Designing a minibinder against a DUF600 family protein

The target is a DUF600 family protein from Actinomycetes, or possibly one domain of it. The site is a surface of strands and a neighbouring loop, with a mix of glycines, hydrophobic side chains and polar or charged groups.

Target sequence: MTKPLGPEAQSEILSAITARLQMVLPAGWRHLQIDYTAVGDTVISGGLLRMENGGMVGVALPEDVDERFGALRAGMANPETGAWLHATYRLDYPDAATVEYDRQQMPLWDDAPSGADCTRELELYPRAAEFVPEWMRERLTSR

Starting binder, 65 residues: MKSKALYVRQLVRPVFEDGYDVDEALRIFFEDNDLTEEEKEEIKEEVREVSANPEKYKKIYYIKQ

Folding the sequences together gives this model.
């Protein structure tokens, strides 16, 4: 495991995400919200694009943006608190970006994360026992 | 992307954070996205439930209000 990314490296990844999005978003865009969720190797992500004309379009992340969120997650993991499970990225026209992370709450998926997802998560991104959420612990102990 | 949970999460934020009318947000989203009638009904039901019960769902959906 390489050492965690410092704040500057994290900012560089986020800036690359923003720059890429500014290149591909259609004229008339006003707000993009991206949710990137992961447990183990299972990733579910997507964006909601809001247009100046009032349109609201669900969008898939560009492949390289999806990969950068994955790199950010891996690089932000630490042995005490693990990796975050949910990132919420917001971009307001023309370039105002914010991001929030959650390391504890179960991702809202159609099918809840499996025991195998949870086992793999802790193999990839170990954390101290007190930072393993109860919902995750319950899935690790089910048969 | 065909995750209902993701769509619900994404739709409730304009309602709570930017004051969109629930039915108008749903109408706009359904016009702009290719969804089956079953998918639309499931999303509508959940978005209305979340929107009617903000204190129950605010933390779960990361709503800034």

All structures and outcomes here come from a structural model, so they are plausible predictions that no experiment has checked. Each variant carries substitutions in the binder and is compared with the reference, the best design up to that point.

1. What does K64→T do, given that this lysine near the binder's C-terminus lies against the similarly charged target R90? Result: The predicted effect is negative. T64 finds no lasting contact, and although other contacts form, binder R13 loses its salt bridge to target D35. The lysine's packing may be worth more than its charge repulsion costs.

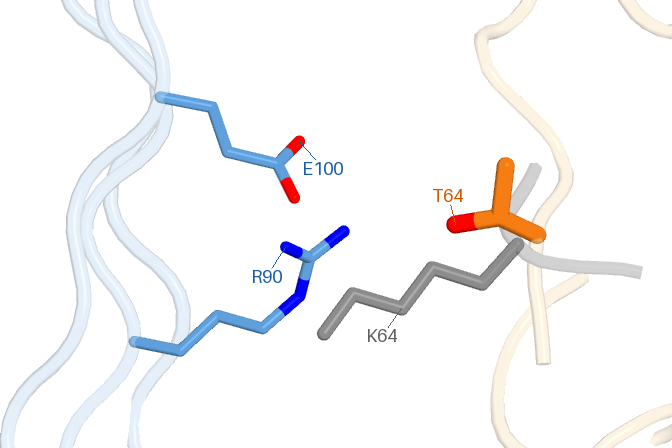
K64→T near target R90 and E100, with the old side chain gray, the new one orange and target residues blue. In every panel, a dashed line is a polar contact in that particular model; the description keeps to bonds found in a majority of the models.

2. Binder K2, in the N-terminal loop, only grazes target D110. How does K2→L fare? Result: It brings a predicted gain and becomes the reference. L2 rests on target S45, G46 and G47, while binder S3 gains a hydrogen bond to the backbone of target L108. Glycines leave a strand's surface exposed, and leucine probably covers this patch well.

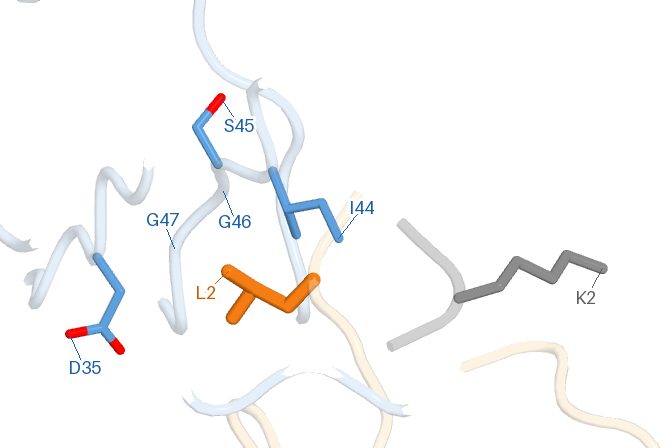
K2→L with target D35, I44, S45, G46 and G47, the old binder laid onto the new pose.

3. Binder Y7, in helix 1, has only marginal contact with target G58. What follows when Y7→F removes its hydroxyl? Result: Predicted affinity decreases sharply. F7 makes the same marginal contact, so the contacts do not explain the loss.

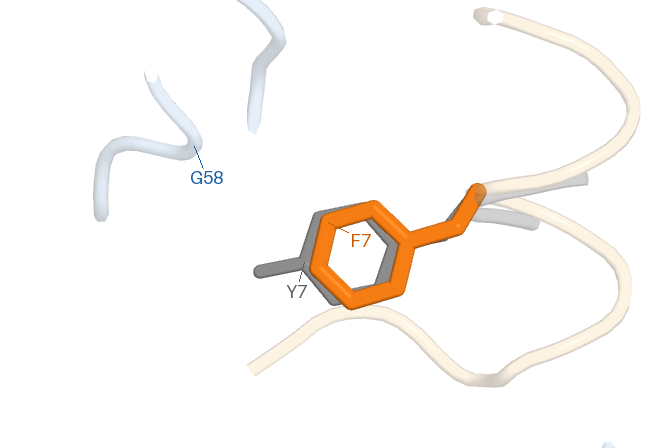
Y7→F beside target G58.

4. What happens when L2→D puts a charge in place of the leucine covering target S45, G46 and G47? Result: The modelled interface deteriorates. D2 leaves the patch and sits near target D110, and binder S3 loses its hold on target L108 and W109. Lost packing and repulsion between the two aspartates are the likely causes.

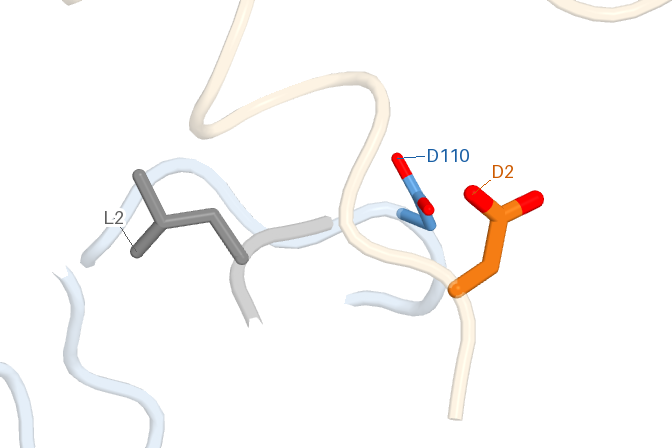
L2→D with target D110, the old binder laid onto the new pose.

5. Binder D18, in helix 1, forms a salt bridge with target R50. What is the effect of D18→W? Result: The predicted loss is large. The binder can no longer be placed reliably, so the contacts of W18 are unknown. Both the broken charge pair and the added bulk could be responsible.

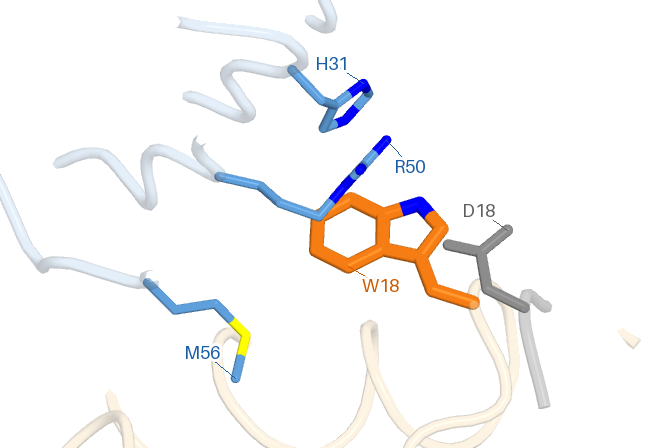
D18→W with target H31, R50 and M56.

6. Early in helix 1, binder K4 and A5 make backbone hydrogen bonds to target D110, with K4 also lying against D110 and A5 against target L108. How does K4→Y + A5→D fare? Result: The pair is predicted to be very harmful, and no trustworthy binding arrangement emerges. Aspartate may be ill suited between a leucine and another aspartate, but neither substitution is tested alone.

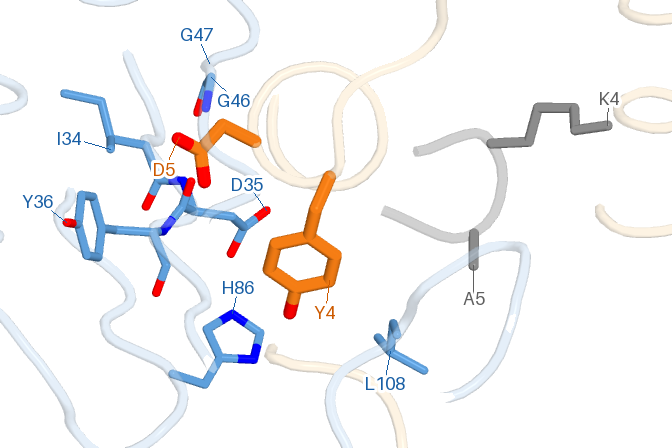
K4→Y + A5→D laid onto the earlier design's pose, with target I34, D35, Y36, G46, G47, H86 and L108.

7. In helix 2, binder A25 skims target M56 and binder F29 rests on target L48. What does A25→M + F29→V do? Result: Predicted affinity decreases. Both new side chains meet target M56, but position 29 leaves L48, and binder D32 loses its hydrogen bond to the M56 backbone. The extra packing apparently fails to compensate, though the two substitutions' effects cannot be separated.

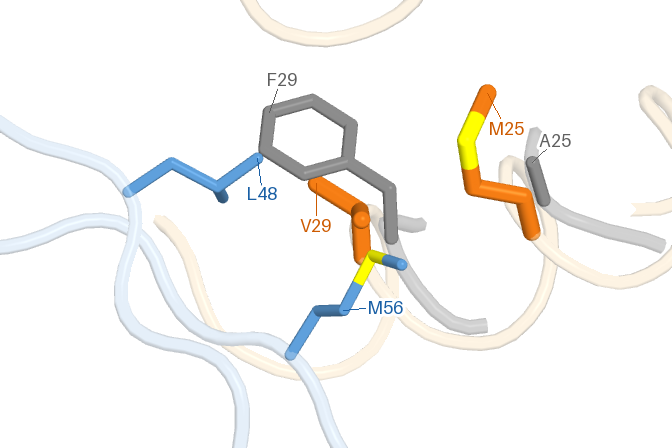
A25→M + F29→V with target L48 and M56.

8. In helix 1, binder Q10 hydrogen-bonds to target D35 and the Q33 backbone and touches L48, while binder E17 pairs with target R90. What comes of Q10→I + E17→Y? Result: This is a predicted loss. I10 keeps only the L48 contact, and Y17 has no stable partner. Removing polar interactions probably explains it, with each position's share unknown.

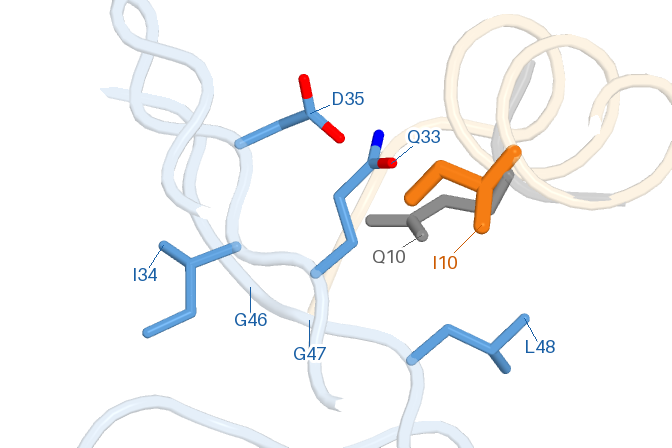
Q10→I with target Q33, I34, D35, G46, G47 and L48.

9. Binder I60, in helix 4, makes a backbone hydrogen bond to target Q105. What does shortening it by I60→V do? Result: The modelled interface improves, and V60 joins L2 in the reference. V60 only brushes target L108, while binder R13 gains a salt bridge to target E100. The benefit may be indirect, since the local contacts do not account for it.

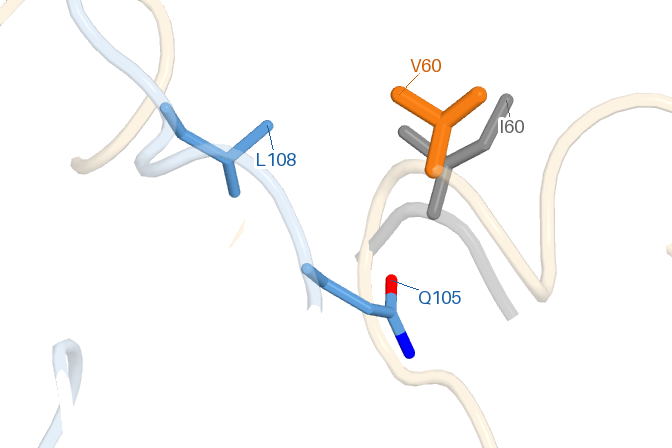
I60→V with target Q105 and L108.

10. Binder D32, in helix 2, hydrogen-bonds to the backbone of target M56 and lies against M56 and V57. How does D32→N fare? Result: The predicted effect is strongly negative. N32 retains only the V57 contact, and distant contacts go too, including that of binder L2 with target G47. In this setting, losing the hold on M56 may shift the whole binder.

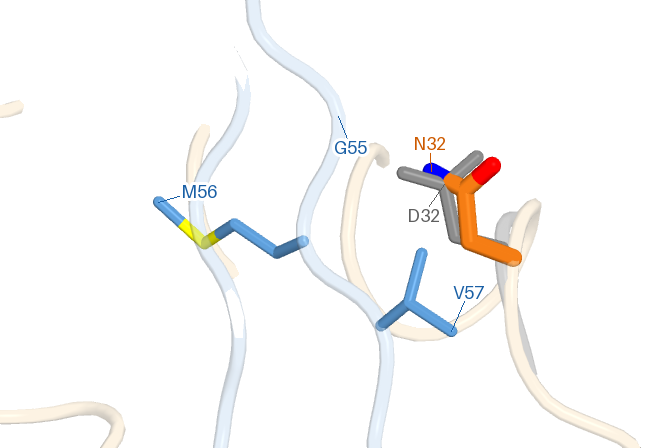
D32→N with target G55, M56 and V57.

11. From helix 1, binder R9 forms a salt bridge with target D35, hydrogen-bonds to T88 and touches H86 and L108. What is the effect of R9→S? Result: Predicted affinity decreases greatly. S9 scarcely reaches L108, and binder R13 takes over the pairing with D35. Serine is presumably too short to replace an arginine that supplies charge, hydrogen bonding and packing at once.

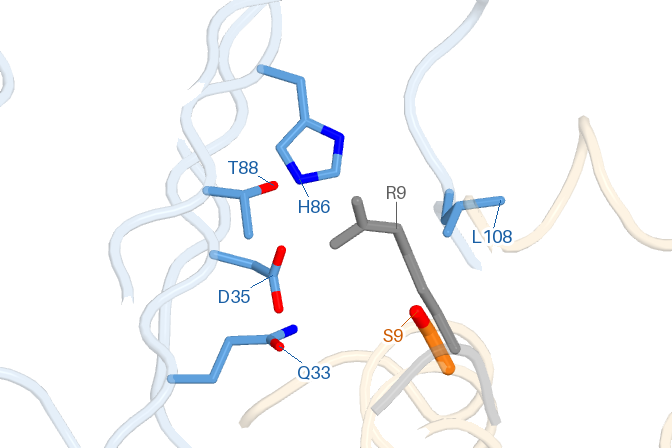
R9→S with target Q33, D35, H86, T88 and L108.

12. Binder Y62, in the C-terminal loop, sits against target H86, D102 and Q105. What does Y62→F do? Result: It is predicted to be harmful. F62 keeps the same neighbours, although binder R13 loses its salt bridge to target E100. A hydroxyl may suit these polar surroundings, but the ring's contacts give no clear explanation.

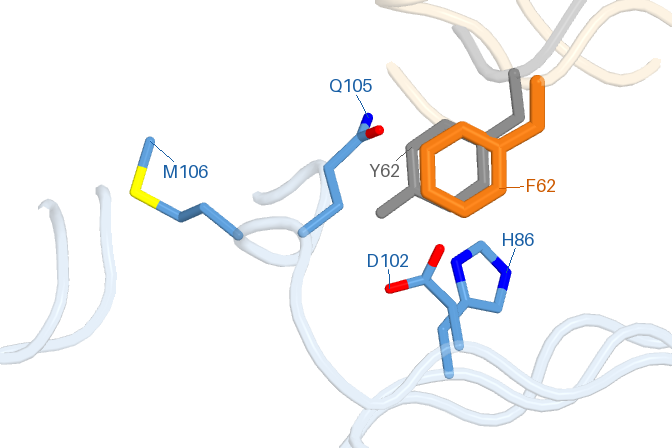
Y62→F with target H86, D102, Q105 and M106.

13. How does L2→M fare, placing a longer, unbranched hydrophobic side chain where leucine covers target S45, G46 and G47? Result: The modelled interface deteriorates. M2 still meets the glycines but misses S45, and binder M1 loses its backbone hydrogen bond to that serine. Leucine's shape seems to fit the patch better.

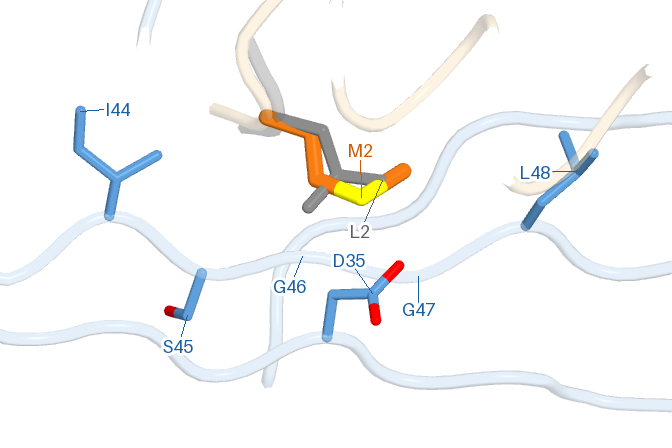
L2→M with target D35, I44, S45, G46, G47 and L48.

14. Binder P14, in helix 1, touches target R50, while binder D32 lies against target M56 and V57 and hydrogen-bonds to the M56 backbone. What comes of P14→V + D32→N? Result: Predicted affinity increases, and both substitutions enter the reference. V14 reaches M56 as well as R50, N32 preserves the aspartate's contacts, and binder Y62 gains a hydrogen bond to target H86. Because D32→N alone is a large predicted loss on the same reference, V14 appears to make the difference. It may steady M56, or ease the helix by restoring the backbone NH that proline lacks. Whether N32 adds anything is unknown.

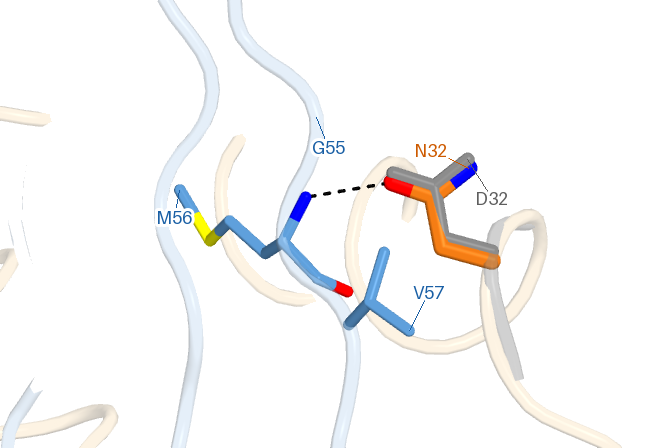
D32→N in the paired variant, with target G55, M56 and V57.

15. Binder L2 still covers target S45, G46 and G47. What does the smaller, more polar side chain of L2→T do? Result: There is a large predicted loss. T2 hydrogen-bonds to the S45 backbone but gives up the packing, and binder S3 and L6 lose contact with target W109 and L108, respectively. The hydrogen bond seems a poor exchange for hydrophobic cover.

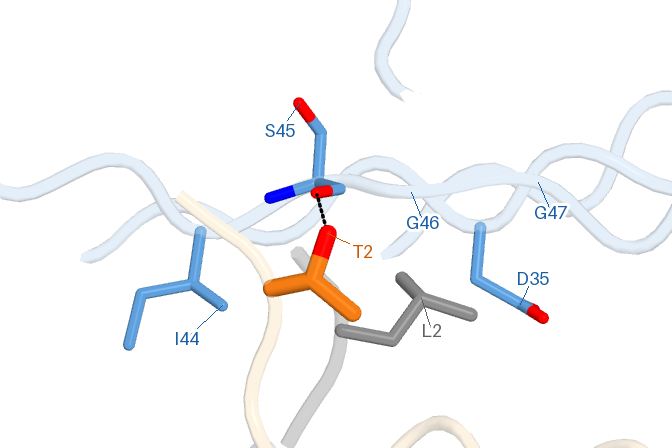
L2→T with target D35, I44, S45, G46 and G47.

16. What happens when Q10→L replaces the glutamine that touches target Q33 and L48 and hydrogen-bonds to D35 and the Q33 backbone? Result: The predicted effect is negative. L10 fits against target Q33, G47 and L48 without those hydrogen bonds, and binder L2 comes off its patch. Together with variant 8, this suggests that position 10 benefits from a polar tip.

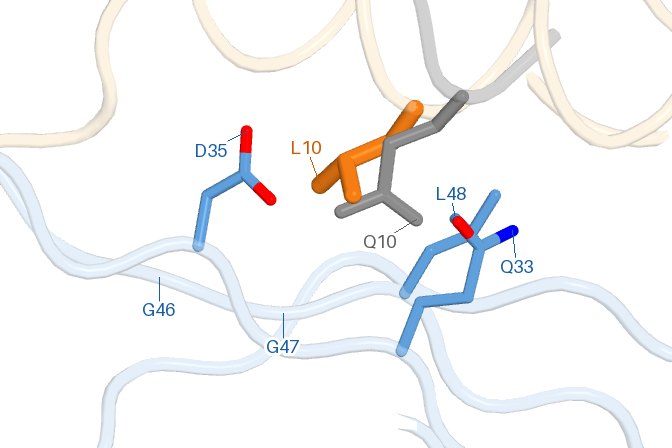
Q10→L with target Q33, D35, G46, G47 and L48.

The best design overall is variant 14, which carries K2→L + P14→V + D32→N + I60→V. It shows a large predicted gain over the start, and its interface is modelled with confidence.

Final sequence: MLSKALYVRQLVRVVFEDGYDVDEALRIFFENNDLTEEEKEEIKEEVREVSANPEKYKKVYYIKQ

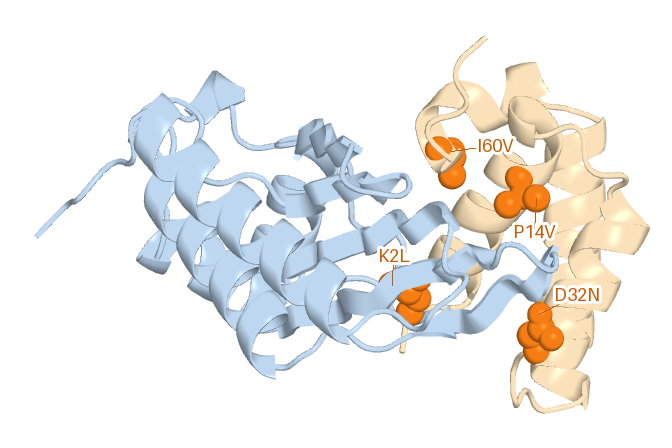
The final complex, with the target pale blue, the binder pale orange and the side chains that differ from the start as orange spheres.

Against this target, the predictions favor leucine at binder position 2, covering target S45, G46 and G47, over lysine, aspartate, threonine or methionine. Along helix 1 they favor matched polar groups: arginine at 9 for target D35, H86 and T88, glutamine at 10 for target Q33 and D35, and aspartate at 18 for target R50. Around target M56 they favor valine at 14, together with a residue at 32 that keeps its hydrogen bond to the target backbone. They also prefer valine at 60 and tyrosines at 7 and 62, for less clear reasons. Support for keeping binder K4, A5, A25, E17 and F29 comes only from paired substitutions. The predictions argue against trading helix 1's salt bridges and hydrogen bonds for hydrophobic bulk, shortening R9 or K64, removing those tyrosine hydroxyls, or introducing N32 without V14.